Scientist: This site on the HTH arsR-type domain-containing protein mixes acidic and basic side chains with prolines, small greasy patches and exposed backbone, spread across helices and loops. How does an antibody Fv satisfy such different chemistries at once?

The target is: MDLLEIFKALSNPTRLQILKGLKDPAKNFPPQDEGDVHTVGVCVSSIQEGIGLSQSTVSGYLATLQRVGLVEVRRIGQWTYYKRNEATISALAEIIGKDL

The starting Fv is: VH: QVQLVQSGAEVKKPGASVKVSCKASGYTFTRYLIHWVRQAPGQGLEWMGRIGRDEDQAKYAPRLQDRVTMTRDTSTSTVYMELSSLRSEDTAVYYCARQEELTFDYWGQGTTVTVSS VL: DVVMTQSPLSLPVTLGQPASISCKSSQSLLNSNGDSNLNWFQQRPGQSPRRLIYEASNRDSGVPDRFSGSGSGTDFTLKISRVEAEDVGVYYCMQRYYVLATFGQGTRLEIK

Colleague: We can compare mutants, bearing in mind that every structure and binding effect here is computed rather than measured. H: and L: mark the antibody's heavy and light chains, and target residues have no prefix. Numbering runs sequentially along each chain, with no antibody scheme.

Scientist: With the starting Fv as the current lead, what do L:N33Y and L:Y98W do together?

Colleague: They are expected to reduce affinity greatly. In the lead, L:N33 hydrogen-bonds to D24 and H38 and rests against A26, while L:Y98 lies on P31. Both replacements add bulk, so crowding is plausible, but the mutant has no reliable bound structure to confirm it.

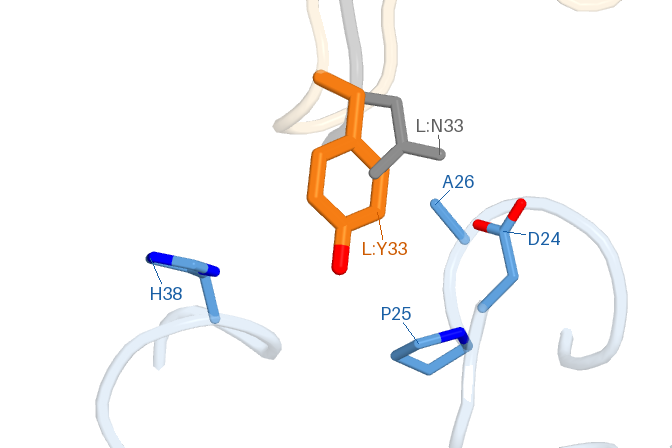
L:N33Y is shown near D24, A26 and H38, with the old side chain gray, the new one orange and target residues blue. Only one of the repeated predictions is pictured each time, with dashes for its possible hydrogen bonds; a bond that most other predictions lack is treated as absent in the text.

Scientist: What about H:Q57Y with L:N31D?

Colleague: Predicted binding is about the same, so the lead stays. The tyrosine keeps the glutamine's contacts with G52, L53 and S54 and adds hydrogen bonds to Q48 and E49. L:D31 still touches A26, and both it and L:D35 form salt bridges with K27. However, H:E101 and H:L102 come away from K27, and L:S32 loses a backbone hydrogen bond to H38. The gains and losses may cancel.

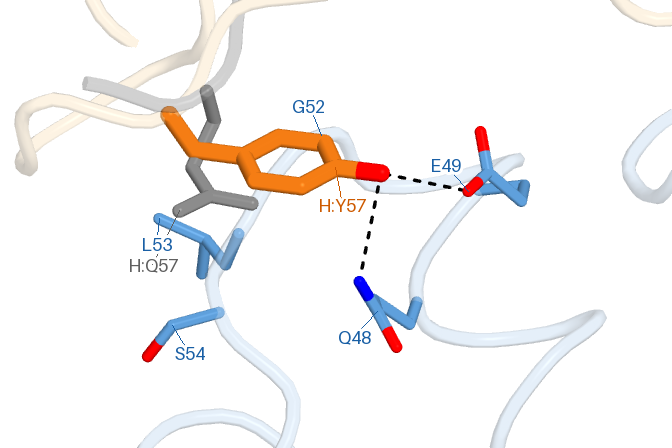
H:Q57Y is shown with target residues Q48, E49, G52, L53 and S54.

Scientist: And H:R53Q paired with L:S32Q?

Colleague: That pair is predicted to boost binding and becomes the current lead. H:Q53 gives up the arginine's packing against I51 but keeps its hydrogen bonds to Q17 and the backbone of I51 and G52, suggesting that the charge is dispensable. L:Q32 trades serine's bonds to H38 for bonds to the backbone of G35 and V37, which suit a longer side chain that both donates and accepts. H:L33 also gains contact with G52, and H:L102 with F29. Neither replacement can take the credit alone.

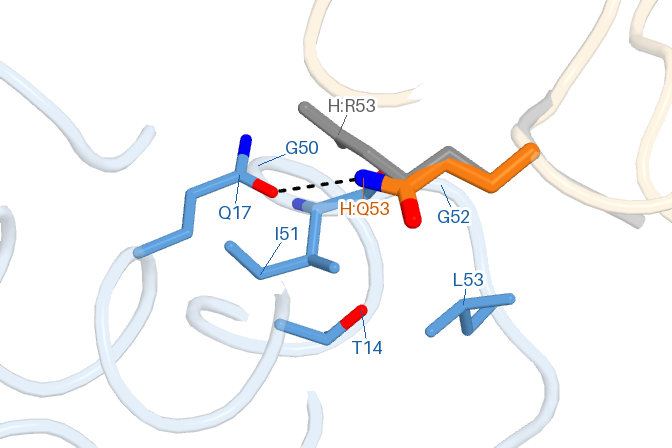
H:R53Q is shown among target residues Q17, I51, G52 and L53.

Scientist: From that lead, how do H:L33V and H:K59N fare?

Colleague: The mutant is far less likely to bind, by the model. H:L33 sits against I51 and G52, which the shorter valine only grazes. H:K59 forms a salt bridge with E49, whereas asparagine makes no lasting target contact. L:R96 loses its bridge to E49 too. New polar contacts appear elsewhere, but apparently cannot make up for the lost reach and charge.

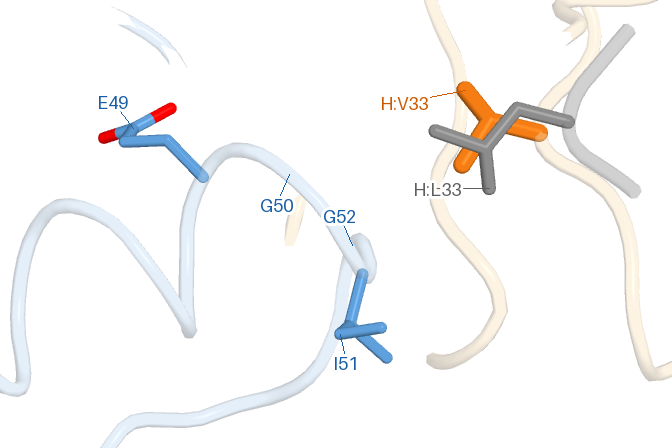
H:L33V appears beside the target stretch from E49 to G52.

Scientist: What happens with L:N31L and L:Y97W?

Colleague: They are predicted to diminish binding sharply. L:N31 hydrogen-bonds to the backbone of A26, which a leucine side chain cannot do. L:Y97 rests on P31, where tryptophan may be too large. Both explanations are inferences, since the mutant cannot be placed on the target with confidence.

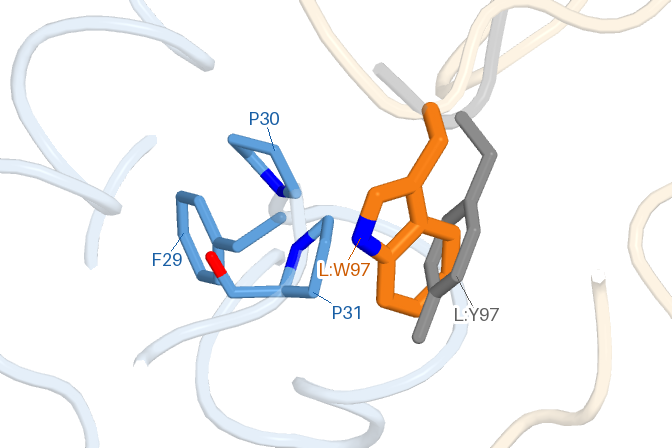
L:Y97W is laid onto the earlier design's pose, near F29, P30 and P31.

Scientist: Suppose we combine H:R50N and H:D54L.

Colleague: Expected affinity falls steeply. H:R50 pairs with the negative charge of E49, and the short, neutral asparagine loses touch with the target. The bridge from L:R96 to E49 also goes. H:L54 lies against L53 as the aspartate does, and H:E55 gains hydrogen bonds to S54 and T57. Lost charge pairing seems the likelier cause, though it is not isolated.

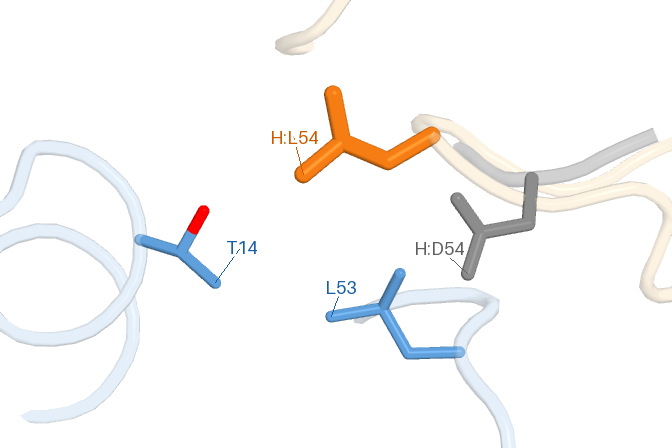
H:D54L is drawn with target residues T14 and L53.

Scientist: What does L:V99S do by itself?

Colleague: It leaves predicted affinity essentially unchanged and is not kept. Valine leans on E49, while the smaller serine hardly reaches it, and L:E55 stops packing against K27. Those contacts seem to contribute little here.

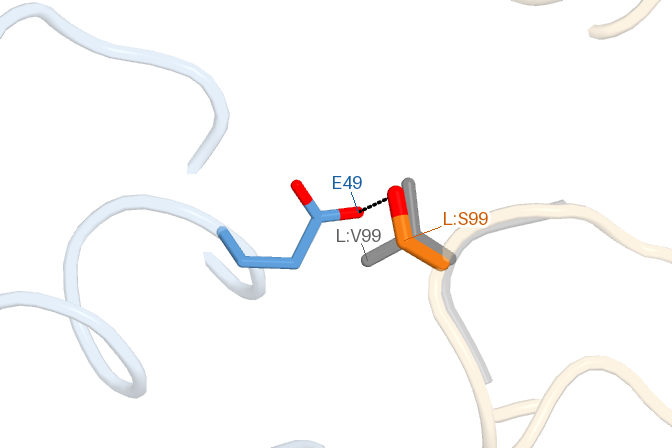
L:V99S is shown next to target residue E49.

Scientist: How about H:K59Q with L:Y98P?

Colleague: By the model, binding becomes much less likely. Glutamine lacks the charge that H:K59 offers E49. Proline removes the aromatic ring that L:Y98 sets against P31, and it could also distort the loop. No dependable pose emerges to tell these possibilities apart.

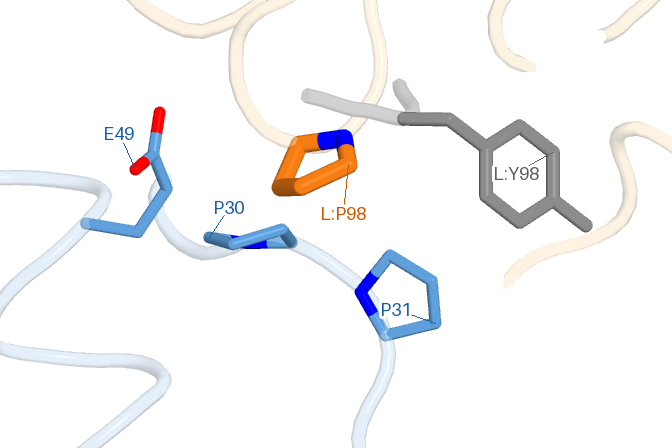
L:Y98P is overlaid on the earlier design's pose, with P30, P31 and E49.

Scientist: And the single replacement H:D54E?

Colleague: No real change in affinity is expected, so the lead keeps aspartate. Glutamate preserves the contact with L53 and reaches further, hydrogen-bonding to T57 and the backbone of S54. Such bonds may do little more than replace those the same groups make with water.

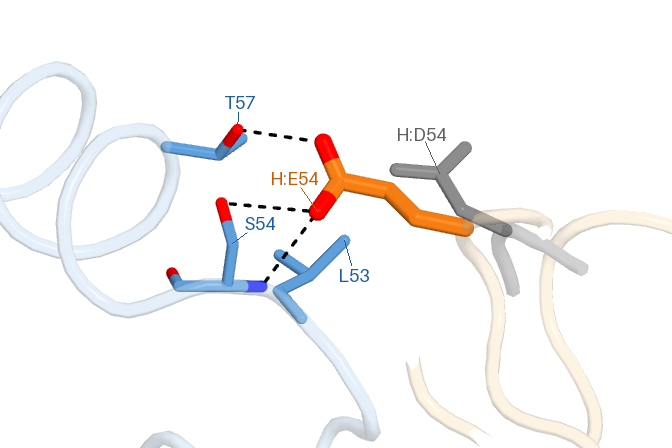
H:D54E appears with target residues L53, S54 and T57.

Scientist: What comes of L:N33Q plus L:Y97F?

Colleague: Together they are expected to reduce affinity severely. An extra methylene could misalign the amide that L:N33 presents to D24 and H38, while phenylalanine retains the ring that meets P31 but drops the hydroxyl. Without a trustworthy structure, the size of the loss remains unexplained.

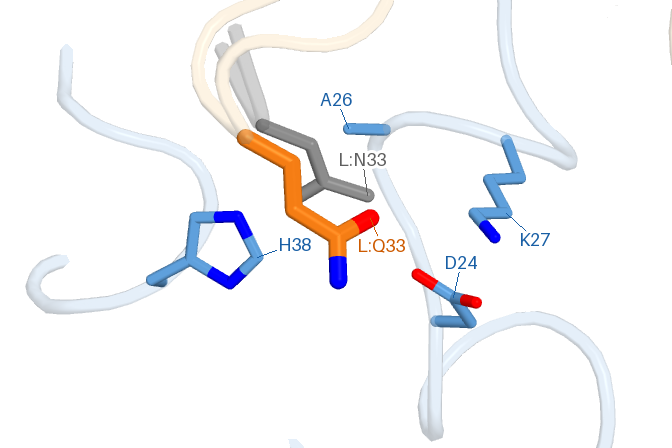
L:N33Q is shown with target residues D24, A26, K27 and H38.

Scientist: What if H:R50Y accompanies L:Y97A?

Colleague: This mutant is also far less likely to bind, by the model. Tyrosine cannot reproduce the salt bridge from H:R50 to E49, and alanine removes most of the surface that L:Y97 offers P31. Either loss could matter, but the new arrangement is too uncertain to read.

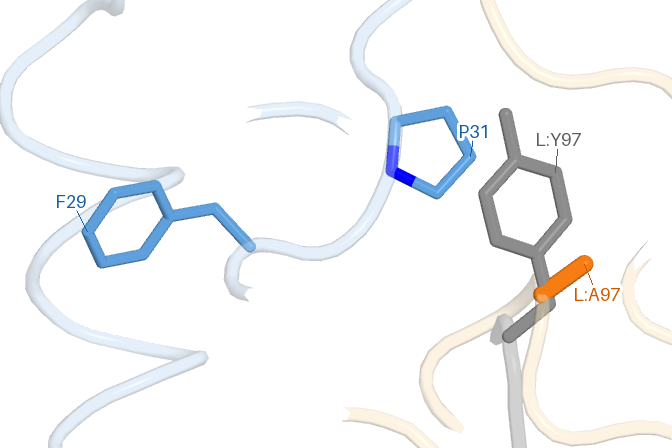
L:Y97A is drawn beside target residues F29 and P31.

Scientist: And H:R50N, this time with H:Q57E?

Colleague: The prediction is greatly diminished binding. E49 again loses a positive partner, and a negative charge arrives where H:Q57 lies along G52, L53 and S54. A more acidic loop may be unwelcome near E49, although there is no convincing pose to check.

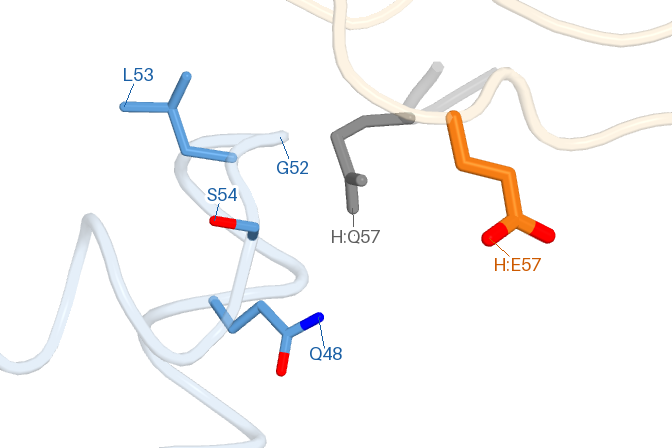
H:Q57E is laid onto the earlier design's pose, alongside Q48, G52, L53 and S54.

Scientist: How does L:E55D compare with the current lead?

Colleague: It is about equally likely to bind, by the model, and is not carried forward. In this lead the glutamate rests against K27, while aspartate forms a salt bridge with it. Either acid seems an acceptable neighbor for that lysine.

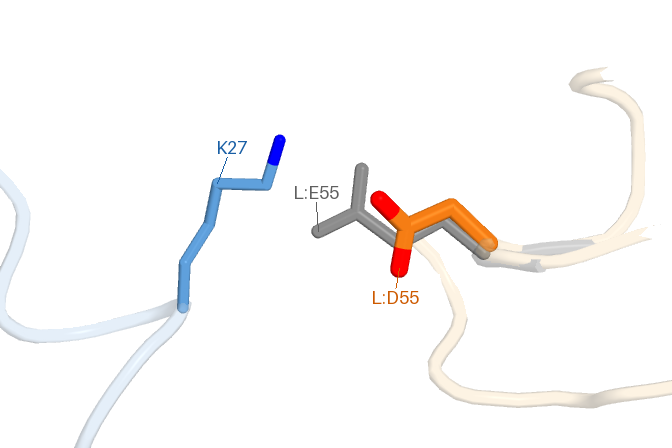
L:E55D is shown next to target residue K27.

Scientist: What about H:R31I?

Colleague: It is expected to enhance affinity, and this mutant becomes the current lead. The arginine touches P13 but brings its positive charge close to K20. Isoleucine keeps the P13 contact and the hydrogen bond from its own backbone to Q17, and adds packing against Q17. Relief of repulsion and a better nonpolar fit probably explain the gain. Nearby, H:Q53 gains a bond to T14 but loses those to I51 and G52, and H:L33 leaves G52.

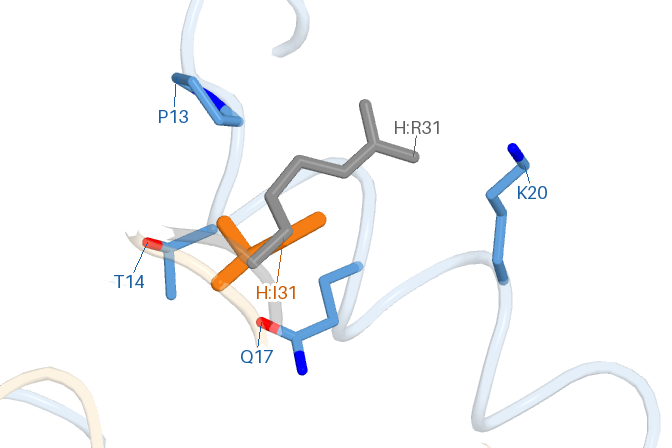
H:R31I appears among target residues P13, T14, Q17 and K20.

Scientist: On that background, what do L:R96Y and L:V99S do?

Colleague: They are predicted to boost binding, and both join the current lead. The arginine's salt bridge and the valine's packing with E49 disappear, leaving tyrosine and serine only brushing it, so the direct contacts do not explain the gain. It may be indirect: H:L33 settles against I51 and G52, and H:Q53 regains its bond to the I51 backbone, though H:L102 leaves K27. The neutral result for L:V99S on an earlier lead hints at L:R96Y, but that replacement never appears alone.

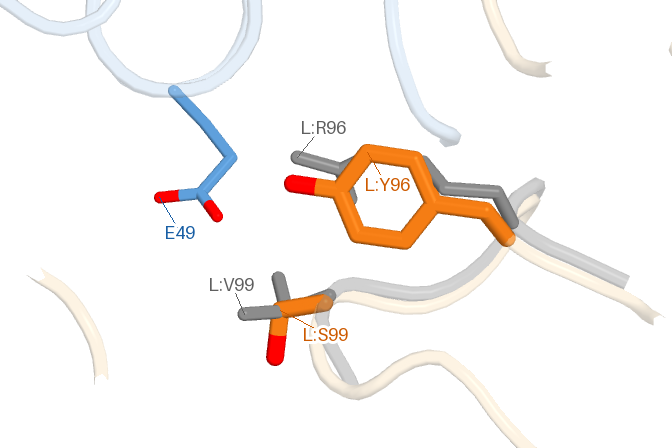
L:R96Y and L:V99S are shown with target residue E49.

Scientist: And H:Q53H?

Colleague: Histidine is expected to reduce affinity greatly, so glutamine stays. H:Q53 hydrogen-bonds to T14, Q17 and the I51 backbone through its side chain. The ring keeps the Q17 bond but only presses against T14 and I51, and H:L33 loses G52, even as new bonds form between the backbones. A flexible amide probably suits these polar partners better than a rigid ring.

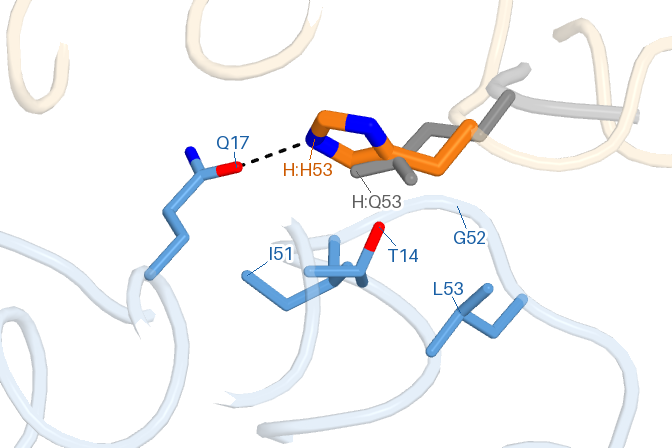
H:Q53H is drawn with target residues T14, Q17, I51, G52 and L53.

Scientist: Which design comes out best overall?

Colleague: The one carrying H:R31I, H:R53Q, L:S32Q, L:R96Y and L:V99S. It is predicted to bind far better than the start, and its interface is modelled with confidence.

Its sequence is: VH: QVQLVQSGAEVKKPGASVKVSCKASGYTFTIYLIHWVRQAPGQGLEWMGRIGQDEDQAKYAPRLQDRVTMTRDTSTSTVYMELSSLRSEDTAVYYCARQEELTFDYWGQGTTVTVSS VL: DVVMTQSPLSLPVTLGQPASISCKSSQSLLNQNGDSNLNWFQQRPGQSPRRLIYEASNRDSGVPDRFSGSGSGTDFTLKISRVEAEDVGVYYCMQYYYSLATFGQGTRLEIK

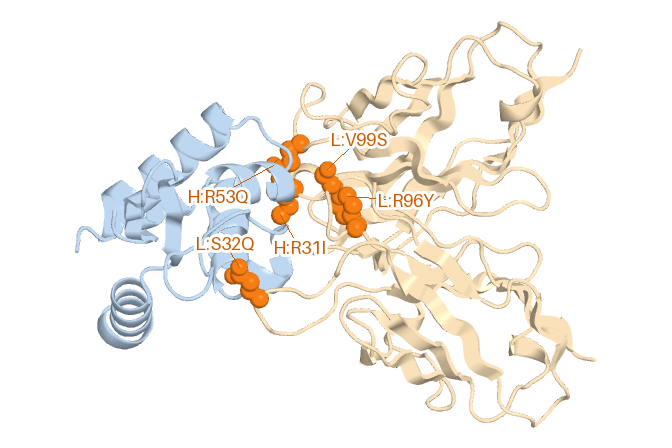
The final complex shows the target in pale blue and the binder in pale orange, with side chains that differ from the start as orange spheres.

Scientist: So what does this target want from a binder?

Colleague: On the heavy chain, the predictions favor a nonpolar side chain like H:I31 beside P13 and Q17, and a flexible amide like H:Q53 among T14, Q17 and the I51 backbone. They also favor keeping the positive H:R50 and H:K59 at E49, and the reach of H:L33 toward I51 and G52. A further positive partner for E49, L:R96, appears unnecessary.

On the light chain, they favor the amides L:N31, L:Q32 and L:N33 for hydrogen bonds to D24, H38 and nearby backbone. The rings of L:Y97 and L:Y98 cover P31, and either L:E55 or L:D55 serves beside K27. Much of this rests on paired replacements, so individual roles remain inferences.

The predictions argue against positive charge near K20, histidine in place of H:Q53, stripping E49 of its heavy-chain partners, and reshaping the light-chain residues that meet D24 and P31. Extra hydrogen bonds or salt bridges alone do not assure higher predicted affinity, so each replacement is best judged together with what its neighbors gain and lose.